# Nanobody mutations at a helical site on a DUF1599 protein

The site on this bacterial DUF1599 domain-containing protein is mostly helical and mixes acidic, basic and nonpolar side chains. A binder has to cover the nonpolar surface without burying charges that lack a partner. Nothing here has been tested experimentally: structures and effects on binding are all computed.

Target sequence: MNKVEIHKEICNTLHDTYKAKNADYGDSFSKVRQEYPKAILIRLMDKLERLKRLYEIDYEPQVDESINDTLLDLANYAILELIEREAE

Starting nanobody sequence: DVQLVESGGGLVQAGGSLRLSCAASGFTSDDYDDYWGRQAPGKGREWVSGISWDGRNTAYASSVKGRFTISRDNAKNTLYLQMNNLKPEDTALYYCAKIVFSGPGFEIYWGQGTQVTVSS

Backbone model:
């Protein structure tokens, strides 16, 4: 699979995760954002700090999997904020 | 059952200090962020300050920056708000909240609040 196809598959994974959570939780991020405008900033900083710690640990399959999960979370949180900004 | 209980509110003169506490119980997730909000009489809710689960990242509303300090003690499952140099404008019902994460899914829980009244 070439990198263009890999990029698309990652985007599909992010979309599938968002769609499933939206069905379960509704527009929960919009509600949080209304009550806590800086929530996204704190959340993104938390994920970056977790990523920094994981990169300091010697390689293990579980550490590598945790890095991937953290990156996917980070990407989807950024997309959530972009959605809110577009819908404004 | 999950519960958030605030304490430490009261009547204080302008320029004074108060320390609010928020005790959490029944929560099993370690993927969360906490915040303090307030609601003045006849006004909407206003976010005051937020903190990450490990205490490393904090944020403040511009109206309280430099006067209020958010902190937490994870051993006690307790969130704090140190309020210094209080002003009559700080009079409000103060409540803590916990945002529990499940990937891009969010769930928010609130306490009932503790009243802070600042006399001029």
């Amino acid at each position: 699979m070439n990198k263009v196809e890999i990029h698309k598959e990652i985007c599909n994974t992010l979309h599938d995760t968002y769609k499933a959570k939206n069905a379960d939780y509704g527009d929960s991020f919009s509600k949080v954002r209304q009550e806590y405008p800086k929530a996204i900033l704190i959340r993104l900083m938390d994920k970056l700090e977790r990523l920094k710690r994981l990169y300091e640990i010697d390689y293990e399959p579980q550490v590598d999997e945790s890095i991937n999960d953290t990156l996917l979370d980070l990407a989807n949180y950024a997309i959530l904020e972009l959605i809110e900004r577009e819908a404004e | 059952d999950v519960q958030l209980v605030e304490s430490g509110g009261g009547l204080v003169q302008a320029g004074g200090s108060l320390r609010l506490s928020c005790a959490a119980s029944g929560f099993t997730s370690d993927d969360y962020d906490d915040y303090w909000g307030r609601q003045a009489p006849g006004k909407g809710r206003e976010w005051v300050s937020g903190i990450s689960w490990d205490g490393r990242n904090t944020a403040y509303a511009s109206s309280v920056k430099g006067r209020f300090t958010i902190s937490r003690d994870n051993a006690k499952n307790t969130l704090y708000l140190q309020m210094n140099n209080l002003k009559p404008e700080d009079t409000a019902l103060y409540y803590c909240a916990k945002i529990v994460f499940s990937g891009p899914g969010f769930e928010i829980y609130w306490g009932q609040g503790t009243q802070v009244t600042v006399s001029s």

Numbering is sequential along each chain and follows no antibody scheme. All mutations are in the binder, and the target's residues are labelled as such.

## 1. Position 101

The phenylalanine 101 to threonine variant is predicted to bind far more weakly than the starting design. In CDR3, Phe101 lies against target Arg43, whereas the variant cannot be placed reliably. Threonine probably lacks the broad face needed to cover the arginine.

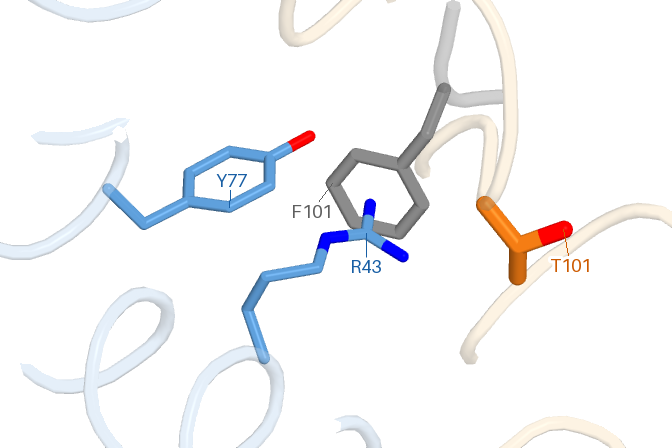
Phenylalanine 101 to threonine near target Arg43 and Tyr77, with the old side chain gray, the new one orange and target residues blue. Each close-up shows one of several predicted models, with close polar atoms joined by dashes; the discussion ignores those that don't recur across predictions.

## 2. Positions 52 and 106

Serine 52 to asparagine with phenylalanine 106 to valine stabilizes the modelled complex, and both are kept. In CDR2, Asn52 and its neighbour Trp53 gain hydrogen bonds to target Asp46. In CDR3, Val106 retains target Ser28 and Phe29 but gives up target Val32, Tyr77 and Leu80. Neither mutation can be credited alone.

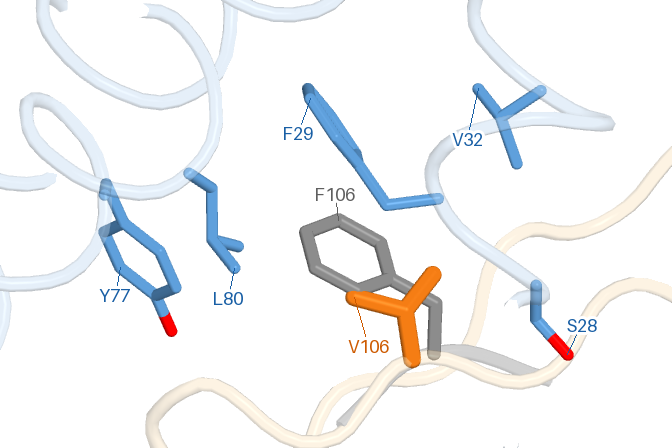
Phenylalanine 106 to valine near target Ser28, Phe29, Val32, Tyr77 and Leu80.

## 3. Positions 53, 99, 101 and 104

The binding prediction for tryptophan 53 to lysine, isoleucine 99 to tyrosine, phenylalanine 101 to glutamate and proline 104 to serine is a loss against the best design so far. Tyr99 and Glu101 make polar contacts with target Arg43, but the binder shifts. It loses the Trp53 hydrogen bond, the Pro104 packing and the Asp31 salt bridge to that arginine.

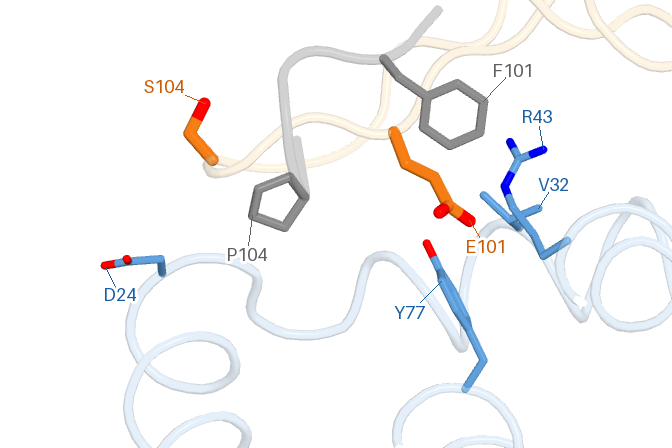
Proline 104 to serine and phenylalanine 101 to glutamate near target Asp24 and Arg43, with the old binder overlaid on the new pose.

## 4. Position 107

Glutamate 107 to alanine is expected to leave the nanobody better able to bind, and is carried forward. Both residues touch target Tyr25, so local contacts do not explain the gain. Alanine may avoid the cost of partly burying a charge.

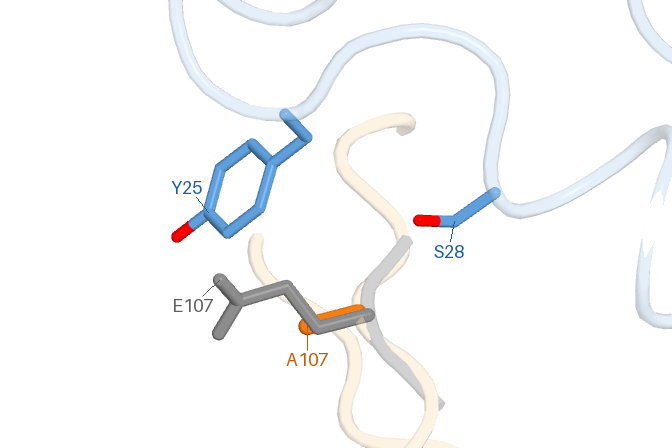
Glutamate 107 to alanine near target Tyr25 and Ser28.

## 5. Position 105

Changing glycine 105 to arginine is predicted to give a much weaker binder. Gly105 only grazes target Lys21 and Tyr25, and the variant yields no dependable complex. The loop may need glycine's flexibility, or the lysine may repel arginine.

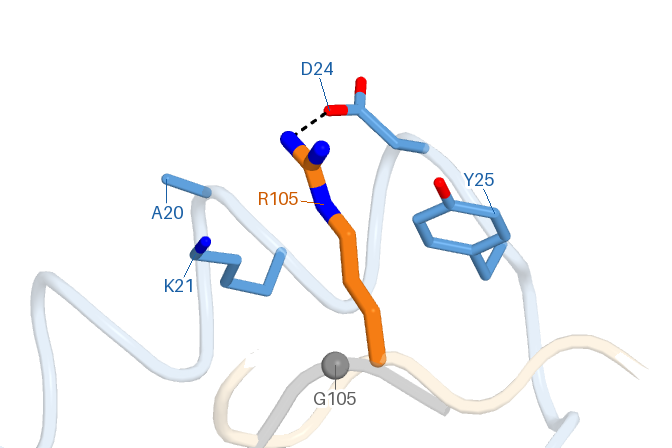
Glycine 105 to arginine near target Lys21, Asp24 and Tyr25.

## 6. Position 57

The asparagine 57 to isoleucine variant is computed to be the stronger binder and becomes the best design so far. This CDR2 position gives up a hydrogen bond to target Glu49, keeps target Ile42 and Met45, and adds target Asp46. A nonpolar side chain plausibly suits the isoleucine and methionine better.

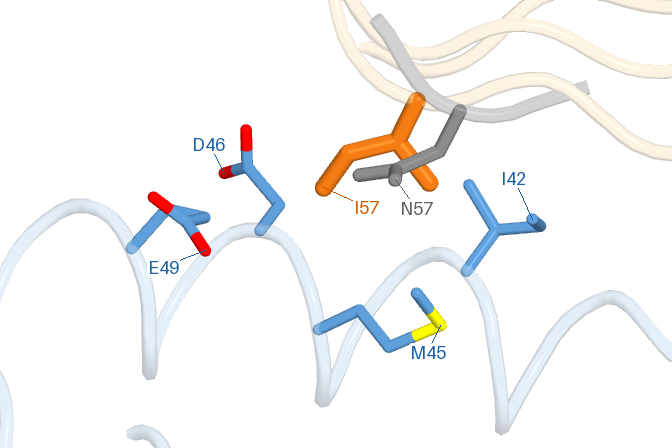
Asparagine 57 to isoleucine near target Ile42, Met45, Asp46 and Glu49.

## 7. Positions 32, 50, 101 and 106

Tyrosine 32 to aspartate, glycine 50 to tyrosine, phenylalanine 101 to glutamate and valine 106 to leucine greatly destabilize the modelled complex. Tyr50 and Leu106 add packing, and Glu101 pairs with target Arg43 and Lys47. However, Glu101 also approaches target Asp73, a like charge, and binder Asp31 loses its bridge to the lysine.

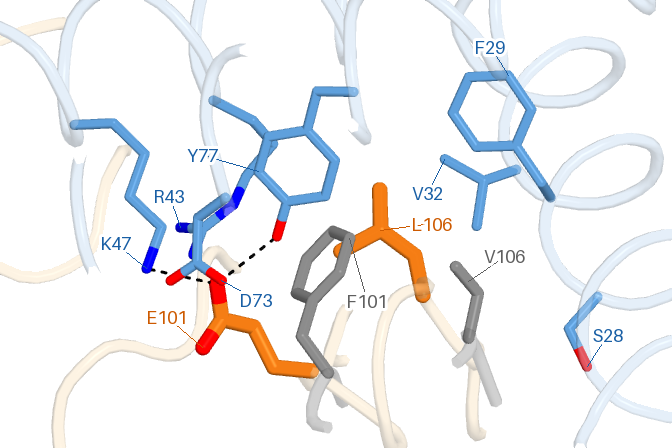
Valine 106 to leucine and phenylalanine 101 to glutamate near target Phe29, Arg43, Lys47 and Asp73.

## 8. Positions 33, 56, 102 and 107

The prediction for aspartate 33 to glycine, arginine 56 to asparagine, serine 102 to aspartate and alanine 107 to glutamate is a loss of binding. Asp102 gains a salt bridge to target Lys21. Removing the Asp33 bridge to target Arg43 and restoring Glu107 may outweigh it.

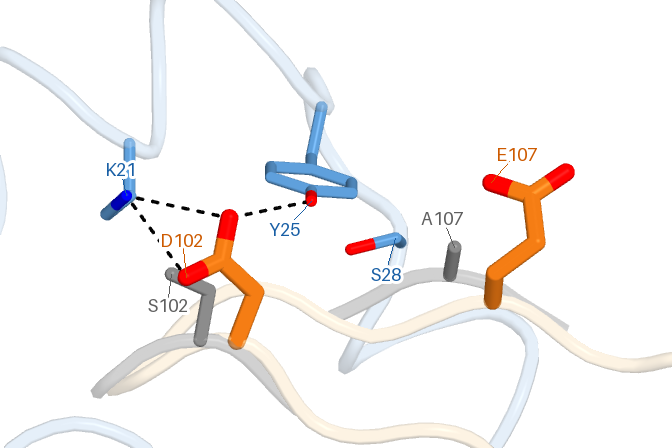
Serine 102 to aspartate and alanine 107 to glutamate near target Lys21 and Tyr25.

## 9. Positions 35 and 57

Tyrosine 35 to histidine with isoleucine 57 to leucine is expected to leave the nanobody less able to bind. His35 in CDR1 lacks the tyrosine's hydrogen bond to target Glu35, and Leu57 misses target Ile42. Either could be responsible.

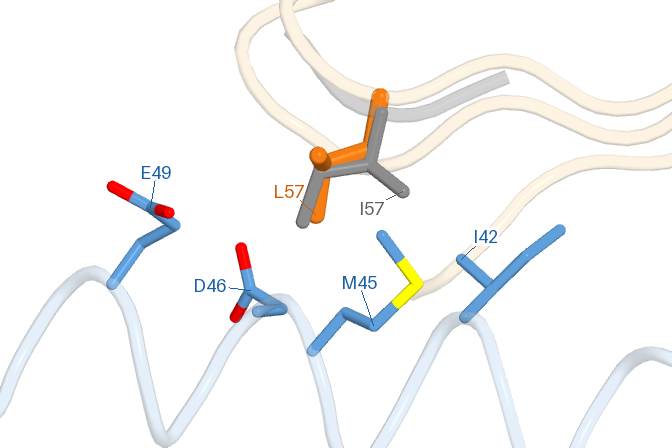
Isoleucine 57 to leucine near target Ile42, Met45 and Asp46.

## 10. Position 106

Changing valine 106 to leucine is predicted to give an equally good binder, so valine stays. Both contact target Ser28 and Phe29 and hydrogen-bond to the serine through the backbone, so the extra carbon appears to add little.

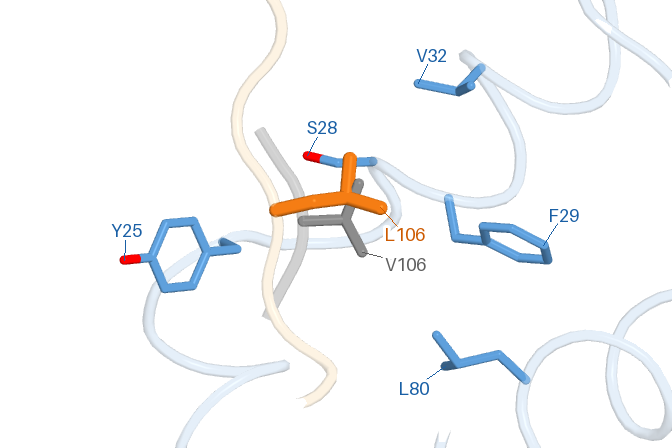
Valine 106 to leucine near target Ser28 and Phe29.

## 11. Position 104

The proline 104 to tyrosine variant is computed to bind far more weakly. Pro104 rests against target Thr17, Tyr18, Lys21 and Asn76. Tyrosine keeps these and adds hydrogen bonds, but links to target Lys47 and Glu35 break elsewhere. Proline's rigidity may hold the loop in a shape that suits the wider interface.

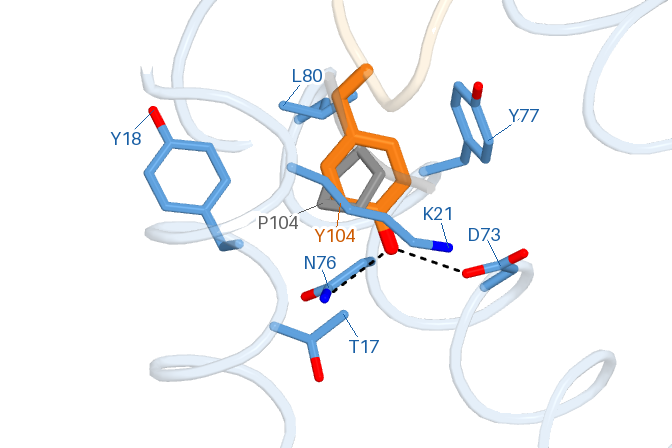
Proline 104 to tyrosine near target Thr17, Lys21, Asp73 and Asn76.

## 12. Positions 57, 102, 103 and 106

Isoleucine 57 to phenylalanine, serine 102 to glutamate, glycine 103 to serine and valine 106 to threonine strongly destabilize the modelled complex. The mutated CDR3 positions lose hydrogen bonds to target Lys21, Tyr77 and Ser28, and Phe57 does not meet target Ile42.

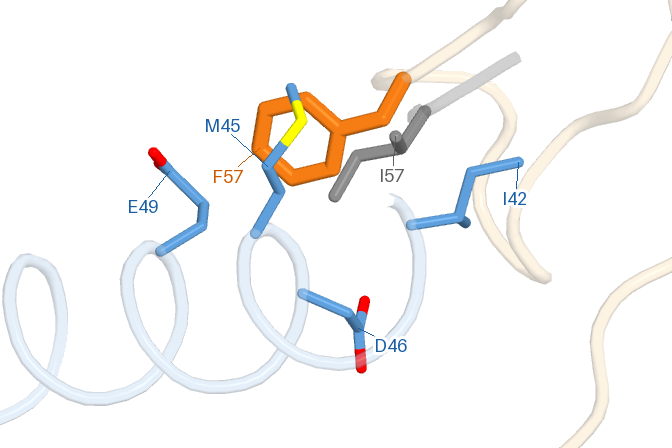
Isoleucine 57 to phenylalanine near target Ile42, Met45 and Glu49.

## 13. Positions 104 and 107

The binding prediction for proline 104 to serine with alanine 107 to tryptophan is a large loss. Ser104 only brushes target Lys21 and Asp24, forfeiting the proline's packing. Trp107 leaves target Tyr25 and finds no lasting partner.

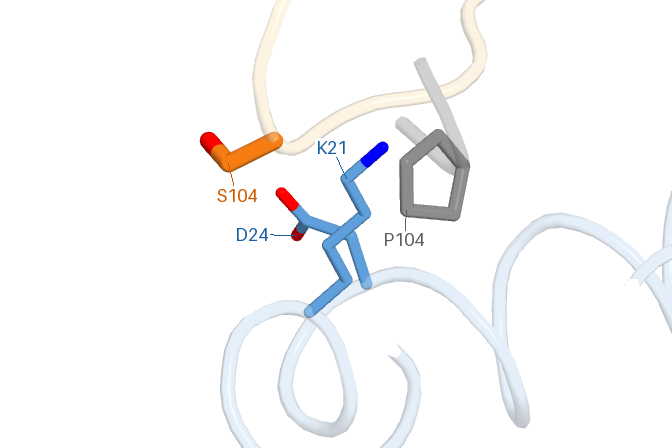
Proline 104 to serine near target Lys21 and Asp24, with the old binder overlaid on the new pose.

## 14. Position 99

Isoleucine 99 to valine is expected to leave the nanobody just as able to bind, so the best design so far stands. The shorter side chain keeps target Val32 but loses target Tyr36. New packing by binder Asp33 and Tyr35 may compensate.

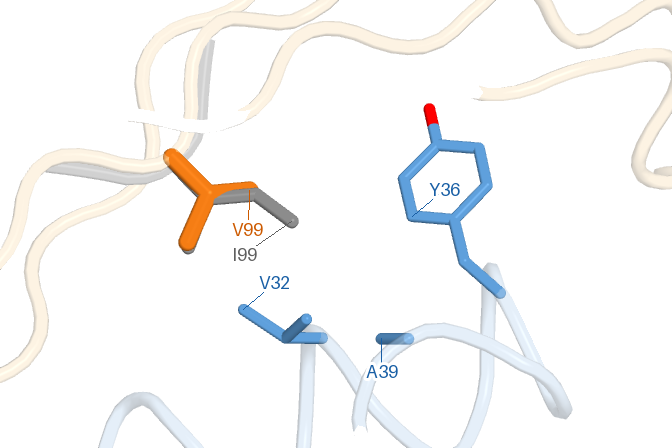
Isoleucine 99 to valine near target Val32, Tyr36 and Ala39.

## 15. Position 31

Changing aspartate 31 to tyrosine is predicted to give a much weaker binder. Asp31 in CDR1 forms salt bridges with target Arg43 and Lys47, while tyrosine makes no persistent contact. This basic patch appears to need an acidic partner.

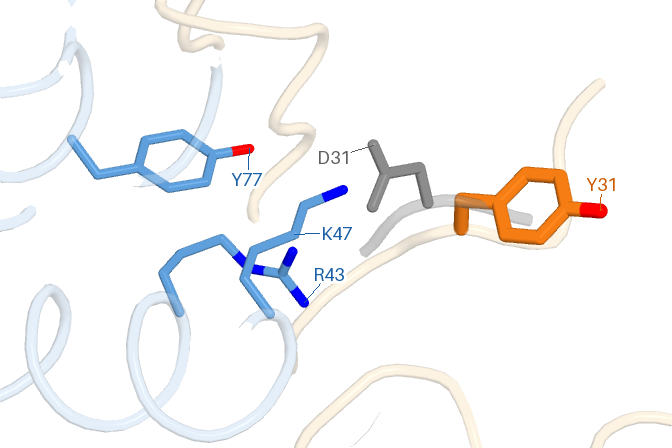
Aspartate 31 to tyrosine near target Arg43, Lys47 and Tyr77.

## 16. Positions 57, 101, 102 and 107

The variant combining isoleucine 57 to valine, phenylalanine 101 to tyrosine, serine 102 to aspartate and alanine 107 to proline is computed to bind far more weakly. Tyr101 loses target Tyr77, and Asp102 and Pro107 disengage. Proline may distort the loop here, although its effect is not isolated.

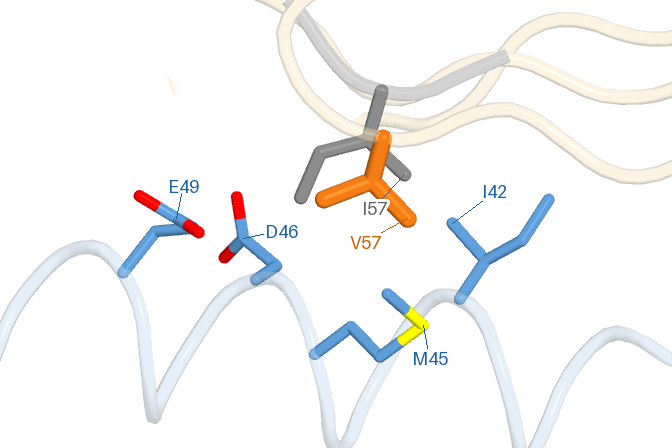
Isoleucine 57 to valine near target Ile42 and Met45.

## 17. Positions 51 and 104

Isoleucine 51 to serine with proline 104 to tyrosine greatly destabilizes the modelled complex. Position 51 hardly meets the target in either form. Tyr104 again adds local contacts while binder Asp31 loses target Lys47, echoing variant 11.

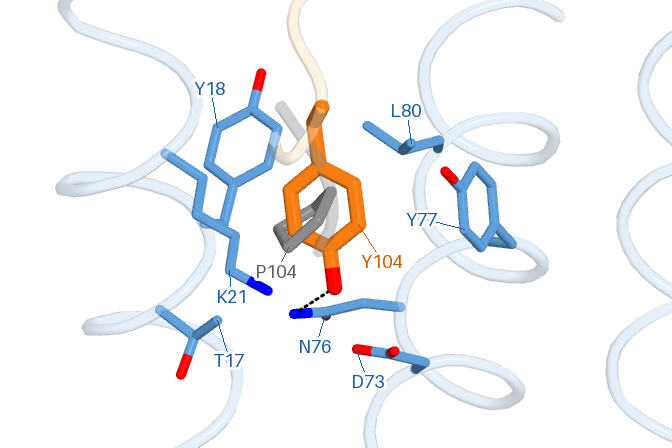
Proline 104 to tyrosine near target Lys21, Asn76, Tyr77 and Leu80.

## 18. Positions 99, 101, 102 and 108

The binding prediction for isoleucine 99 to valine, phenylalanine 101 to tryptophan, serine 102 to aspartate and isoleucine 108 to methionine is a gain, and all are kept. The larger Trp101 ring reaches target Phe29 as well as target Arg43 and Tyr77. Asp102 forms a salt bridge with target Lys21 and a hydrogen bond with target Tyr25. Met108 picks up target Tyr36, which Val99 releases. The credit belongs to the combination.

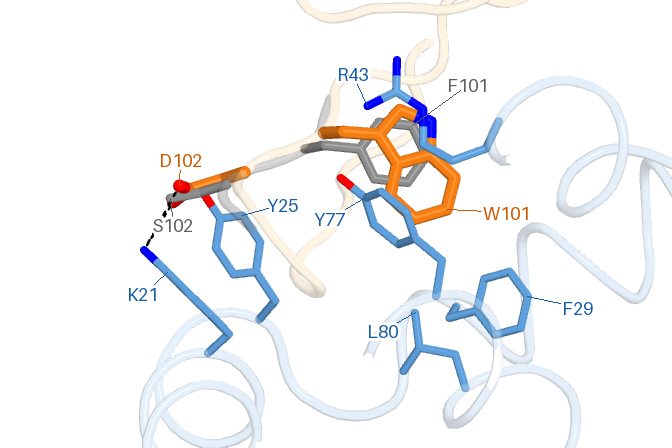
Phenylalanine 101 to tryptophan and serine 102 to aspartate near target Lys21, Tyr25, Phe29, Arg43 and Tyr77.

## 19. Position 104

Proline 104 to phenylalanine is expected to leave the nanobody far less able to bind. The ring trades target Lys21 and Leu80 for target Asp73 and Tyr77, while binder Asp31 and Asp33 lose bridges to target Lys47 and Arg43, respectively. As with tyrosine, replacing proline seems to disturb contacts beyond the loop.

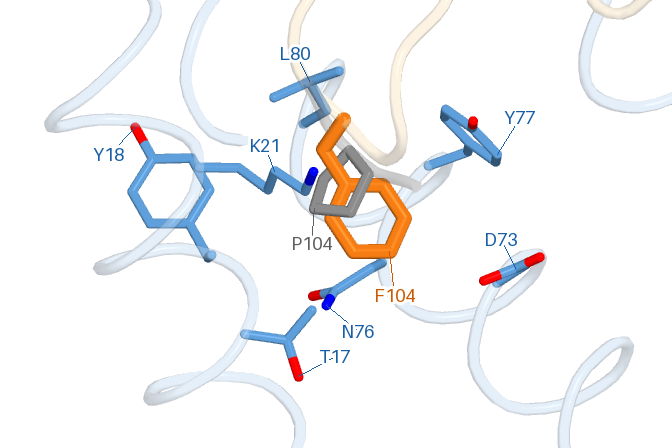
Proline 104 to phenylalanine near target Thr17, Asp73, Asn76 and Tyr77.

## The resulting design

Variant 18 is the best overall, with a confidently modelled interface and far better predicted binding than the start. Its mutations give Asn52, Ile57, Val99, Trp101, Asp102, Val106, Ala107 and Met108.

Final sequence: DVQLVESGGGLVQAGGSLRLSCAASGFTSDDYDDYWGRQAPGKGREWVSGINWDGRITAYASSVKGRFTISRDNAKNTLYLQMNNLKPEDTALYYCAKVVWDGPGVAMYWGQGTQVTVSS

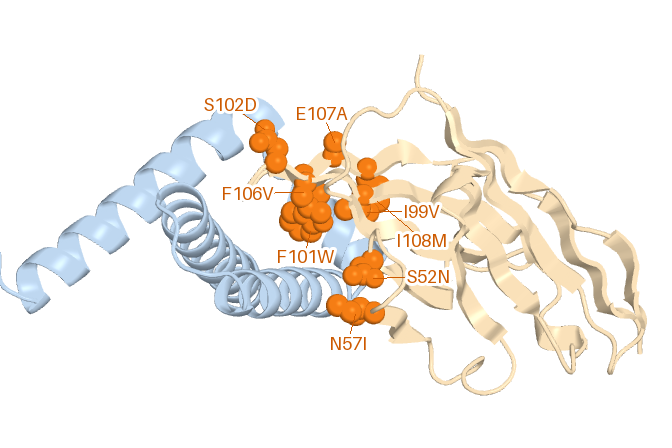
The final complex, with the target pale blue, the binder pale orange and side chains that differ from the start as orange spheres.

## What this target wants from a binder

The predictions favor an acidic CDR1, especially Asp31, facing target Arg43 and Lys47. In CDR2 they favor nonpolar Ile57 against target Ile42 and Met45. In CDR3 they favor phenylalanine or tryptophan at 101 against target Arg43 and Tyr77, rigid Pro104 followed by Gly105, valine or leucine at 106, and small, neutral Ala107. Asn52 and Asp102 supply polar partners for target Asp46 and Lys21, though their support comes only from combined mutations.

The predictions argue against threonine at 101, arginine at 105, glutamate at 107 and aromatic rings at 31 or 104. They also disfavor new local contacts that come at the expense of the CDR1 salt bridges.